Client: The target is a STAS/SEC14 domain-containing protein from Bacillota: MLNRKSPGGSMFPYYYKGGEIHCLKFGSMYQRYDDFLKVMIAEEEFIRSTHKQLRVWVDFYKTDLKQEGLVVFVDFLLRIQEQLVKLSIVGLSFSNVYRCKKLLKKAGITLPVQFFKDPEDAKTWLVHERA

The starting antibody Fv is: VH: QVQLVQSGAEVKKPGASVKVSCKASGYINPMDPIHWVRQAPGQGLEWMGRIYLGADFPKYAPRLQDRVTMTRDTSTSTVYMELSSLRSEDTAVYYCARDDRALPMGYWGQGTTVTVSS VL: DVVMTQSPLSLPVTLGQPASISCKSSQSLLYDWGINYLHWFQQRPGQSPRRLIYKASRRDSGVPDRFSGSGSGTDFTLKISRVEAEDVGVYYCMQDYYDPLTFGQGTRLEIK

Co-folded model of the target and the binder:
């Protein structure tokens, strides 16, 4: 199996506690919205190229998302949802978690999505069947 | 309403370049790629590549990658396709086509006829 | 590149009769949950292409229910249950599972 780096810098494949996950590093973008869009577009094309169903961990730590950024992120999830088994998200403020949950519901996303404060808890949840 | 309006017809000599524009109006999702697809007279459709208004991240068909460049102007919501070192077999109608929220090529421009003749 | 092969390339049909167009891909287009990344486009004379069917079997908005798509993996079919005069044109299958995106050669549907 060939190891490679995704456009956001994550190793692929990556194994956490024996389970394969894909890490979307959307953090440390601050207010640089164009950089956020670029990495997200590149990761979508990467995910499509894997031709695999994936358990995905998403980090937004130190990325300042406004309403329009959350809308585009939910659109990204809609575009690839058939390749997602489970999704865990870290690095959002309380208000942005609330906004994201509303957008996910409005978009009709049915895959399991969970928000965490602790990045390791978010990865553990992805590889376990228990919530 | 989403509309894609392309620049007008072009007549070029072999060896020249052509640059076709495609202006998007209406709701524009920066995550939806805009593709370029061409059709030689009496022939089928050939995908040339794609670009995003949201990022300068073009992808080209390998057969054309040495001669094609796709660019964007976000201030006017316009993408461009430039084909260099033109040959007679590049005579075609050139279309832009945009994805419709993860569904491929839901919106098409009207096409731009490019004629390459000596 | 994924090669998309359509048959027939020319399809004369009597008005009101069914039509069937085959598309075969050189690689599987099937995603794990039964989603096939195969799409059908119609190009009427003198017009831009328009999408008819996406993901093998789903009709686009405004497409009459006499059009249906079926198939999976490498073998796909577009059917018109009763051909009407407005259905004259060229029909293309296209895959977007692999880069580069590739189209079939096209099937010209004509009224006898």
């Amino acid at each position: 199996m060939l190891n490679r780096k995704s456009p956001g810098g994550s190793m692929f494949p990556y194994y956490y506690k024996g389970g394969e996950i894909h890490c979307l590093k959307f953090g440390s973008m601050y207010q640089r919205y164009d950089d956020f869009l670029k990495v997200m577009i590149a990761e979508e094309e990467f995910i499509r190229s894997t031709h695999k169903q994936l358990r995905v961990w998403v980090d937004f730590y130190k990325t300042d998302l406004k309403q329009e950024g959350l809308v585009v992120f939910v659109d990204f999830l809609l575009r690839i949802q058939e390749q997602l088994v489970k999704l865990s998200i870290v690095g959002l403020s309380f208000s942005n978690v609330y906004r994201c949950k509303k957008l996910l519901k409005k978009a009709g996303i049915t895959l399991p999505v969970q928000f965490f404060k602790d990045p390791e808890d978010a990865k553990t949840w992805l590889v376990h069947e228990r919530a | 309403q989403v509309q894609l309006v392309q620049s007008g017809a072009e007549v070029k000599k072999p060896g020249a370049s052509v640059k076709v524009s495609c202006k998007a109006s209406g709701y524009i999702n920066p995550m939806d790629p805009i593709h370029w697809v061409r059709q030689a007279p009496g022939q089928g459709l050939e995908w040339m590549g794609r670009i995003y208004l949201g990022a300068d991240f073009p992808k080209y068909a390998p057969r054309l990658q040495d001669r094609v460049t796709m660019t964007r102007d976000t201030s006017t919501s316009t993408v461009y396709m430039e084909l260099s070192s033109l040959r007679s077999e590049d005579t075609a109608v050139y279309y832009c086509a945009r994805d419709d929220r993860a569904l491929p090529m839901g919106y098409w421009g009207q096409g731009t006829t490019v004629t390459v003749s000596s | 590149d994924v090669v998309m092969t359509q048959s027939p390339l020319s399809l004369p049909v009597t008005l009101g009769q069914p039509a069937s167009i085959s598309c075969k891909s050189s690689q599987s287009l099937l995603y794990d949950w039964g989603i096939n990344y195969l799409h059908w486009f119609q190009q009427r004379p003198g017009q831009s292409p328009r999408r008819l069917i996406y993901k093998a079997s789903r009709r686009d908005s405004g497409v009459p229910d006499r059009f249906s798509g079926s198939g999976s993996g490498t073998d796909f079919t577009l059917k018109i249950s009763r051909v009407e005069a407005e259905d004259v044109g060229v029909y293309y299958c296209m895959q977007d599972y692999y880069d580069p995106l590739t189209f079939g050669q096209g099937t010209r549907l004509e009224i006898k």

Where do they meet?

Consultant: Mostly on the target's helices. The heavy chain (HC) covers a hydrophobic patch of L37, M40, I41, V72 and F76, along with charged E45, D75 and R79. The light chain (LC) meets the target's E82 and Q83, loop residue H51 and strand residue Q53. Numbering runs sequentially along each chain, without an antibody scheme. The structures are models, so every effect on binding is a prediction rather than a measurement.

Client: What happens in the opening round, with LC K55I?

Consultant: LC K55, in CDR-L2, forms a salt bridge with target E82. With isoleucine, predicted affinity decreases. The variant has no reliable pose, but a hydrocarbon side chain cannot pair with a carboxylate, which probably explains the loss.

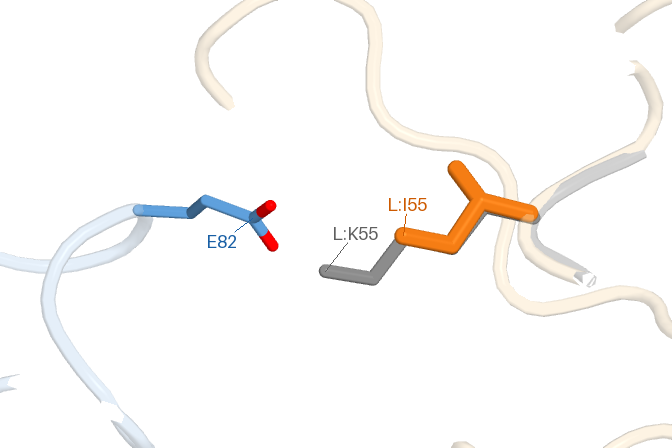
LC K55I beside target E82, with the old side chain gray, the new one orange and the target blue. Dashes in these pictures mark polar contacts in a single prediction; the text goes by what most predictions agree on, which may be fewer bonds.

Client: And HC A102Y?

Consultant: This CDR-H3 alanine rests against target R79. Tyrosine ranks worse, and its contacts are uncertain. The ring may be too bulky beside an arginine that also engages HC M31 and HC D32.

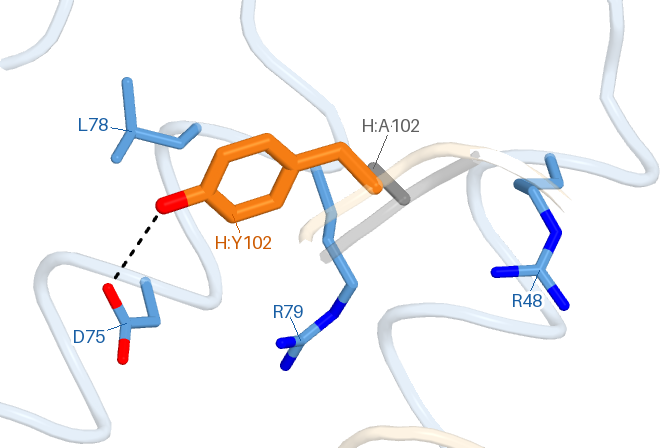
HC A102Y with target R48, D75, L78 and R79.

Client: What about HC F57V?

Consultant: The phenylalanine, in CDR-H2, lies across target I41, A42 and E45. Valine ranks about the same, so the swap is not kept. It only grazes target K38 and I41, suggesting that the ring's packing is dispensable in this setting.

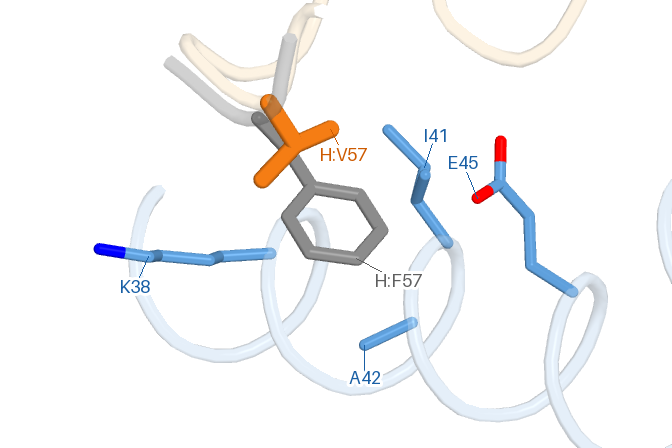
HC F57V with target K38, I41, A42 and E45.

Client: How does HC R50N fare?

Consultant: HC R50 makes a salt bridge from CDR-H2 to target E45. Asparagine is disfavored by the calculation. No dependable pose emerges, but a shorter, neutral side chain would presumably leave that glutamate less well compensated.

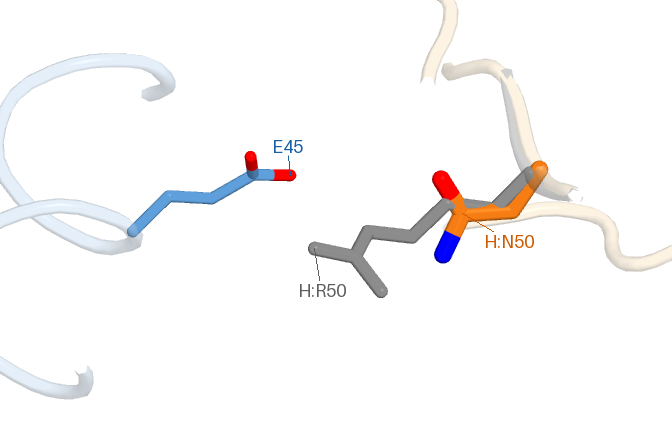
HC R50N with target E45.

Client: And HC D99T, in CDR-H3?

Consultant: The aspartate only brushes target R79. Threonine underperforms in silico and cannot be placed reliably. So faint a contact hardly explains the result; longer-range attraction or loop shape may be involved.

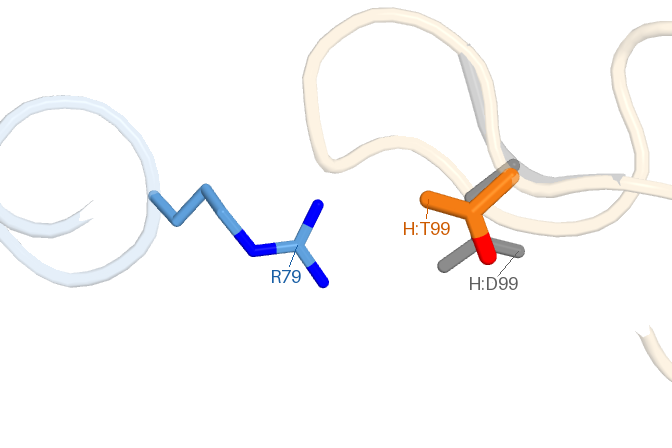
HC D99T with target R79.

Client: What does HC Y52I do?

Consultant: This CDR-H2 tyrosine presses against target I41 and E45 and hydrogen-bonds to the latter. Predicted affinity decreases. The new geometry is uncertain, but isoleucine lacks both the flat ring and the hydroxyl, which likely suit a spot that is part hydrophobic, part acidic.

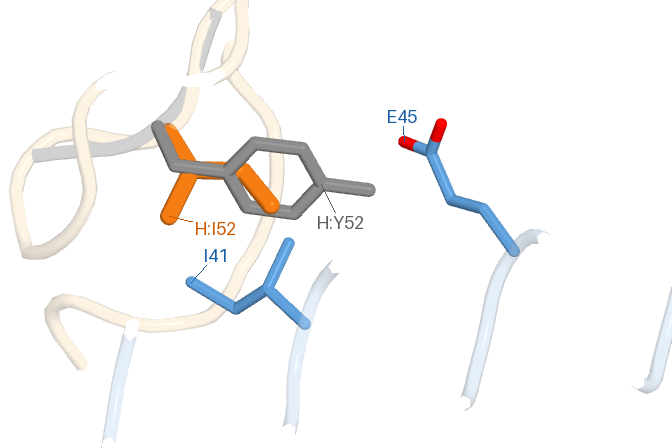
HC Y52I with target I41 and E45.

Client: How about HC G54E, in the same loop?

Consultant: The glycine makes glancing contact with target L37 and I41. Glutamate ranks worse, with no trustworthy pose. It may crowd these hydrophobic residues or bring an unwelcome charge near them.

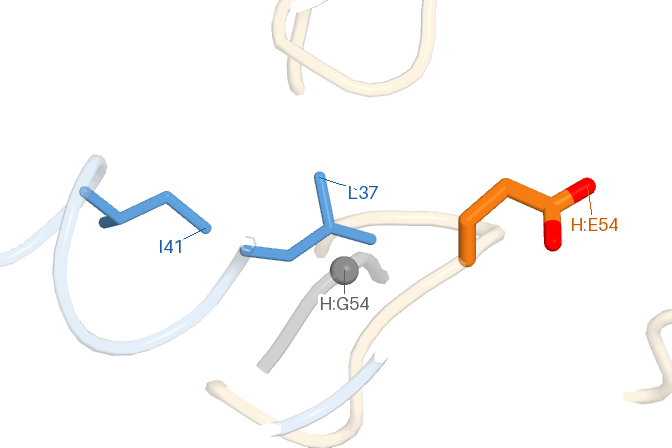
HC G54E with target L37 and I41.

Client: And HC G54N?

Consultant: It replaces the same glycine beside target L37 and I41, and is also disfavored by the calculation, with its contacts unresolved. Since asparagine is neutral, charge alone cannot explain both rounds. Limited room, or a backbone shape that needs glycine, could.

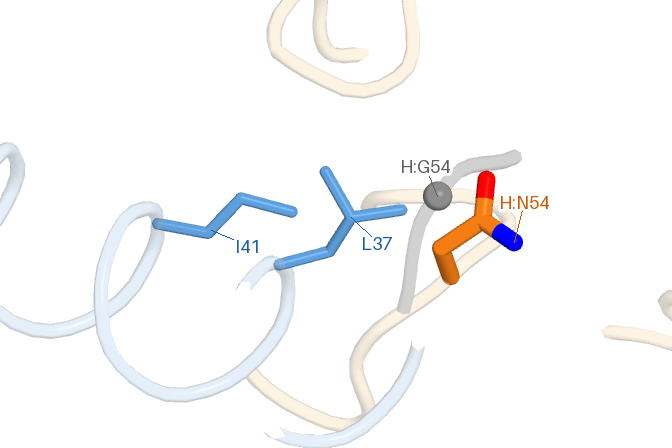
HC G54N with target L37 and I41.

Client: What if HC P30H and HC M31F come together?

Consultant: Both sit in CDR-H1. The proline leans on target L37, while the methionine nestles among target M40, I41, V72 and F76, its backbone hydrogen-bonding to R79. The pair underperforms in silico and yields no reliable pose. Losing proline may loosen the loop, or a rigid ring may fit less well than flexible methionine; the effects cannot be separated.

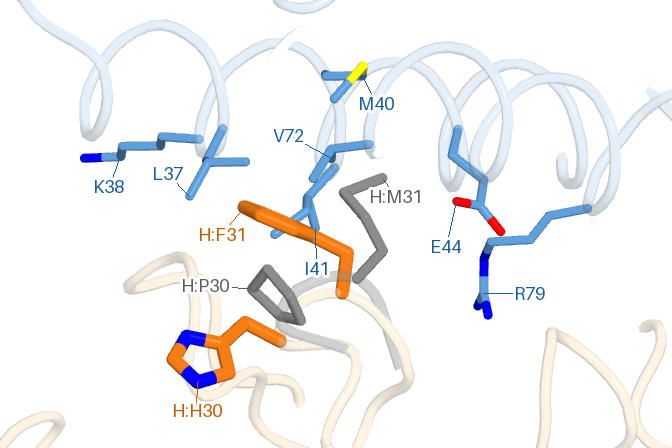
HC P30H and HC M31F with target residues including L37, M40, I41, V72 and R79.

Client: What about LC Y97Q?

Consultant: This CDR-L3 tyrosine lies against target H51 and hydrogen-bonds to it. Glutamine ranks worse, and its placement is unclear. It can still form hydrogen bonds, so the missing ring is a plausible cause.

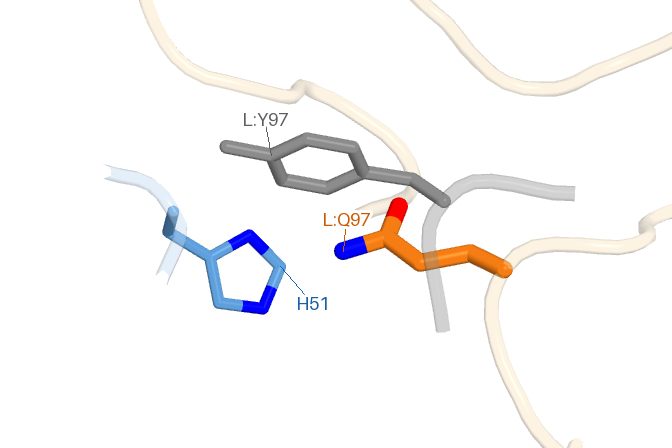
LC Y97Q with target H51.

Client: And LC Y31F?

Consultant: This CDR-L1 tyrosine touches target Q83 and hydrogen-bonds to it. Predicted affinity increases, and the variant replaces the start as the working design. Phenylalanine contacts target H51, K52 and Q53 as well as Q83, so shedding the hydroxyl may let the ring settle more broadly. Elsewhere, LC Y97's hydrogen bond to target H51 becomes a backbone one, and HC R101 loses its salt bridge to target D75.

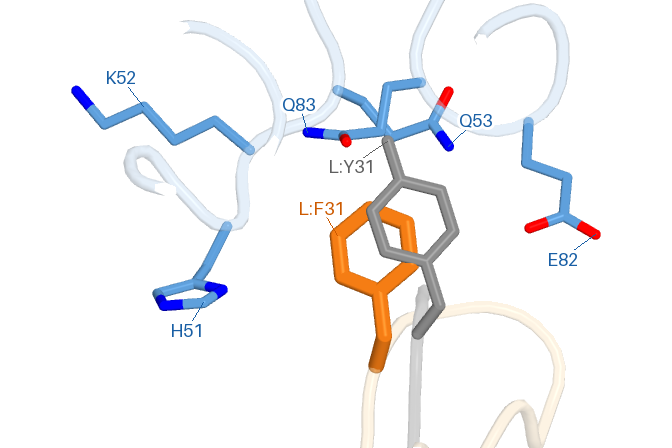
LC Y31F with target H51, K52, Q53, E82 and Q83.

Client: How does LC Y97R do on that background?

Consultant: The tyrosine still rests on target H51, with that backbone hydrogen bond. Arginine ranks far worse, leaving no dependable pose. A flexible, charged chain is probably a poor substitute for an aromatic face against histidine.

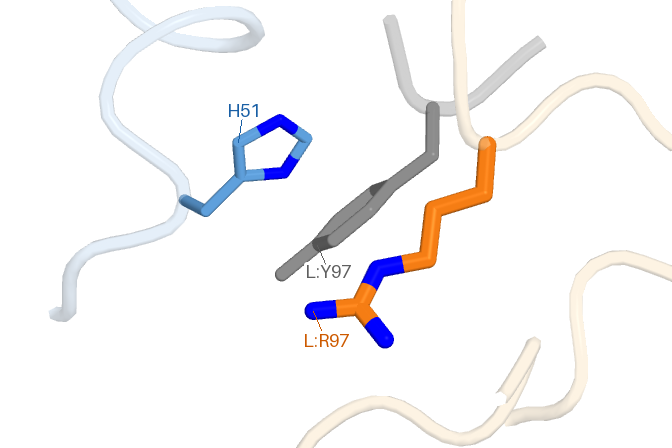
LC Y97R with target H51.

Client: What happens with LC W33K?

Consultant: This CDR-L1 tryptophan touches target Q53 in the starting model but has no steady partner in the working design. Lysine outperforms it in silico by a wide margin and is carried forward. It merely skims target Q53, while HC M31 trades contact with target M40 for D75. These contacts do not explain so large a gain, though replacing an idle hydrophobic ring with a water-friendly side chain may help.

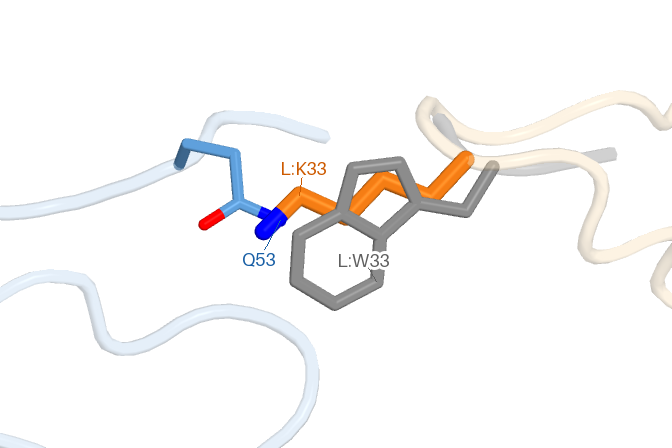
LC W33K with target Q53.

Client: And LC Y97D?

Consultant: The tyrosine has the same packing and backbone hydrogen bond with target H51. Aspartate is strongly disfavored by the calculation. Yet it keeps both interactions and adds a hydrogen bond to that histidine, while HC M31 shifts from target D75 back to M40. Hydrogen bonding apparently cannot make up for the ring, consistent with the glutamine and arginine rounds.

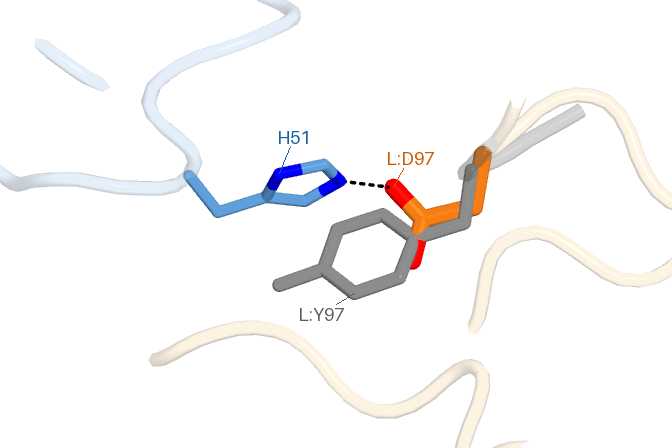
LC Y97D with target H51.

Client: What about HC N29S together with HC F57Y?

Consultant: HC N29, in CDR-H1, hydrogen-bonds to target D75, and HC F57 now lies on target A42 and E45. The pair ranks better and joins the working design. Serine scarcely reaches D75, while tyrosine retains the ring's contacts. HC D56 gains a backbone hydrogen bond to target K38, and HC M31 moves from target D75 to M40. A small resettling of the loops may be responsible, but neither swap can be credited alone.

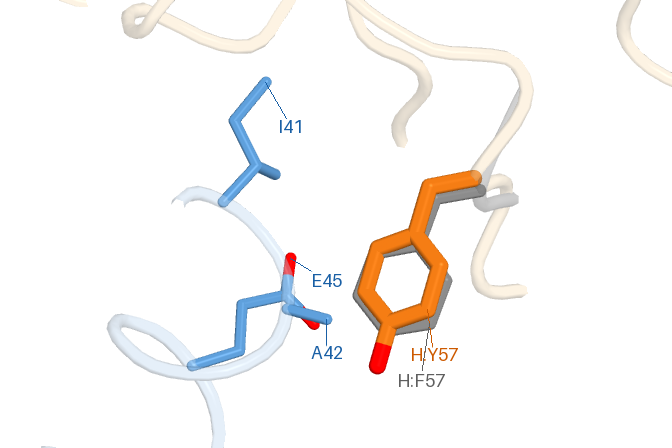
HC F57Y with target I41, A42 and E45.

Client: And HC Y57F together with LC Y97G?

Consultant: HC Y57 covers target A42 and E45, and LC Y97 has its packing and backbone bond with target H51. Predicted affinity decreases sharply. Phenylalanine keeps those HC contacts and adds target I41, but glycine hardly meets H51. LC F31 loses target K52 and Q53, and HC D56 loses its bond to target K38, although LC K33 gains one to the backbone of target L84. Given the other LC Y97 swaps, glycine is the likelier cause, but this round does not isolate it.

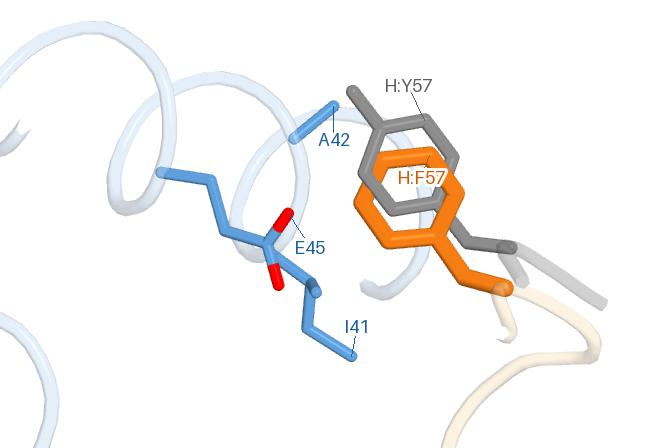
HC Y57F with target I41, A42 and E45.

Client: Which design ranks best overall?

Consultant: The one carrying HC N29S, HC F57Y, LC Y31F and LC W33K. It ranks far better than the start, and its interface is confidently predicted: VH: QVQLVQSGAEVKKPGASVKVSCKASGYISPMDPIHWVRQAPGQGLEWMGRIYLGADYPKYAPRLQDRVTMTRDTSTSTVYMELSSLRSEDTAVYYCARDDRALPMGYWGQGTTVTVSS VL: DVVMTQSPLSLPVTLGQPASISCKSSQSLLFDKGINYLHWFQQRPGQSPRRLIYKASRRDSGVPDRFSGSGSGTDFTLKISRVEAEDVGVYYCMQDYYDPLTFGQGTRLEIK

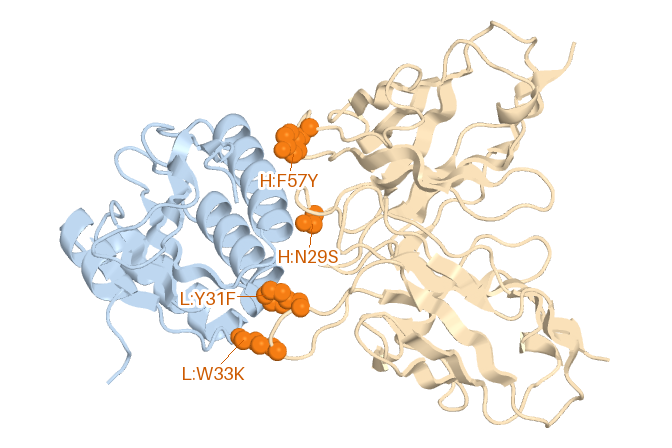
The whole complex, with the target pale blue, the binder pale orange and side chains that differ from the start as orange spheres.

Client: So what does this target want from a binder?

Consultant: The predictions favor hydrophobic packing bordered by complementary charges. In the best model, HC P30 covers target L37, and HC M31 sits among target M40, V72, F76 and R79. Positive HC R50 and HC K59 pair with target E45, which also takes a hydrogen bond from HC Y52. Negative HC D32 pairs with target R79, HC R101 again reaches target D75, and LC K55 and LC Y37 engage target E82.

Around target H51, they favor aromatic rings: tyrosine at LC 97 and phenylalanine at LC 31. Lysine is preferred to tryptophan at LC 33. HC 57 appears more tolerant, with tyrosine favored in combination with serine at HC 29.

They argue against enlarging HC G54 or HC A102, replacing HC P30 and HC M31 together, or removing the charges of HC R50, HC D99 or LC K55. They also disfavor giving up the tyrosine at HC 52 and, especially, the one at LC 97.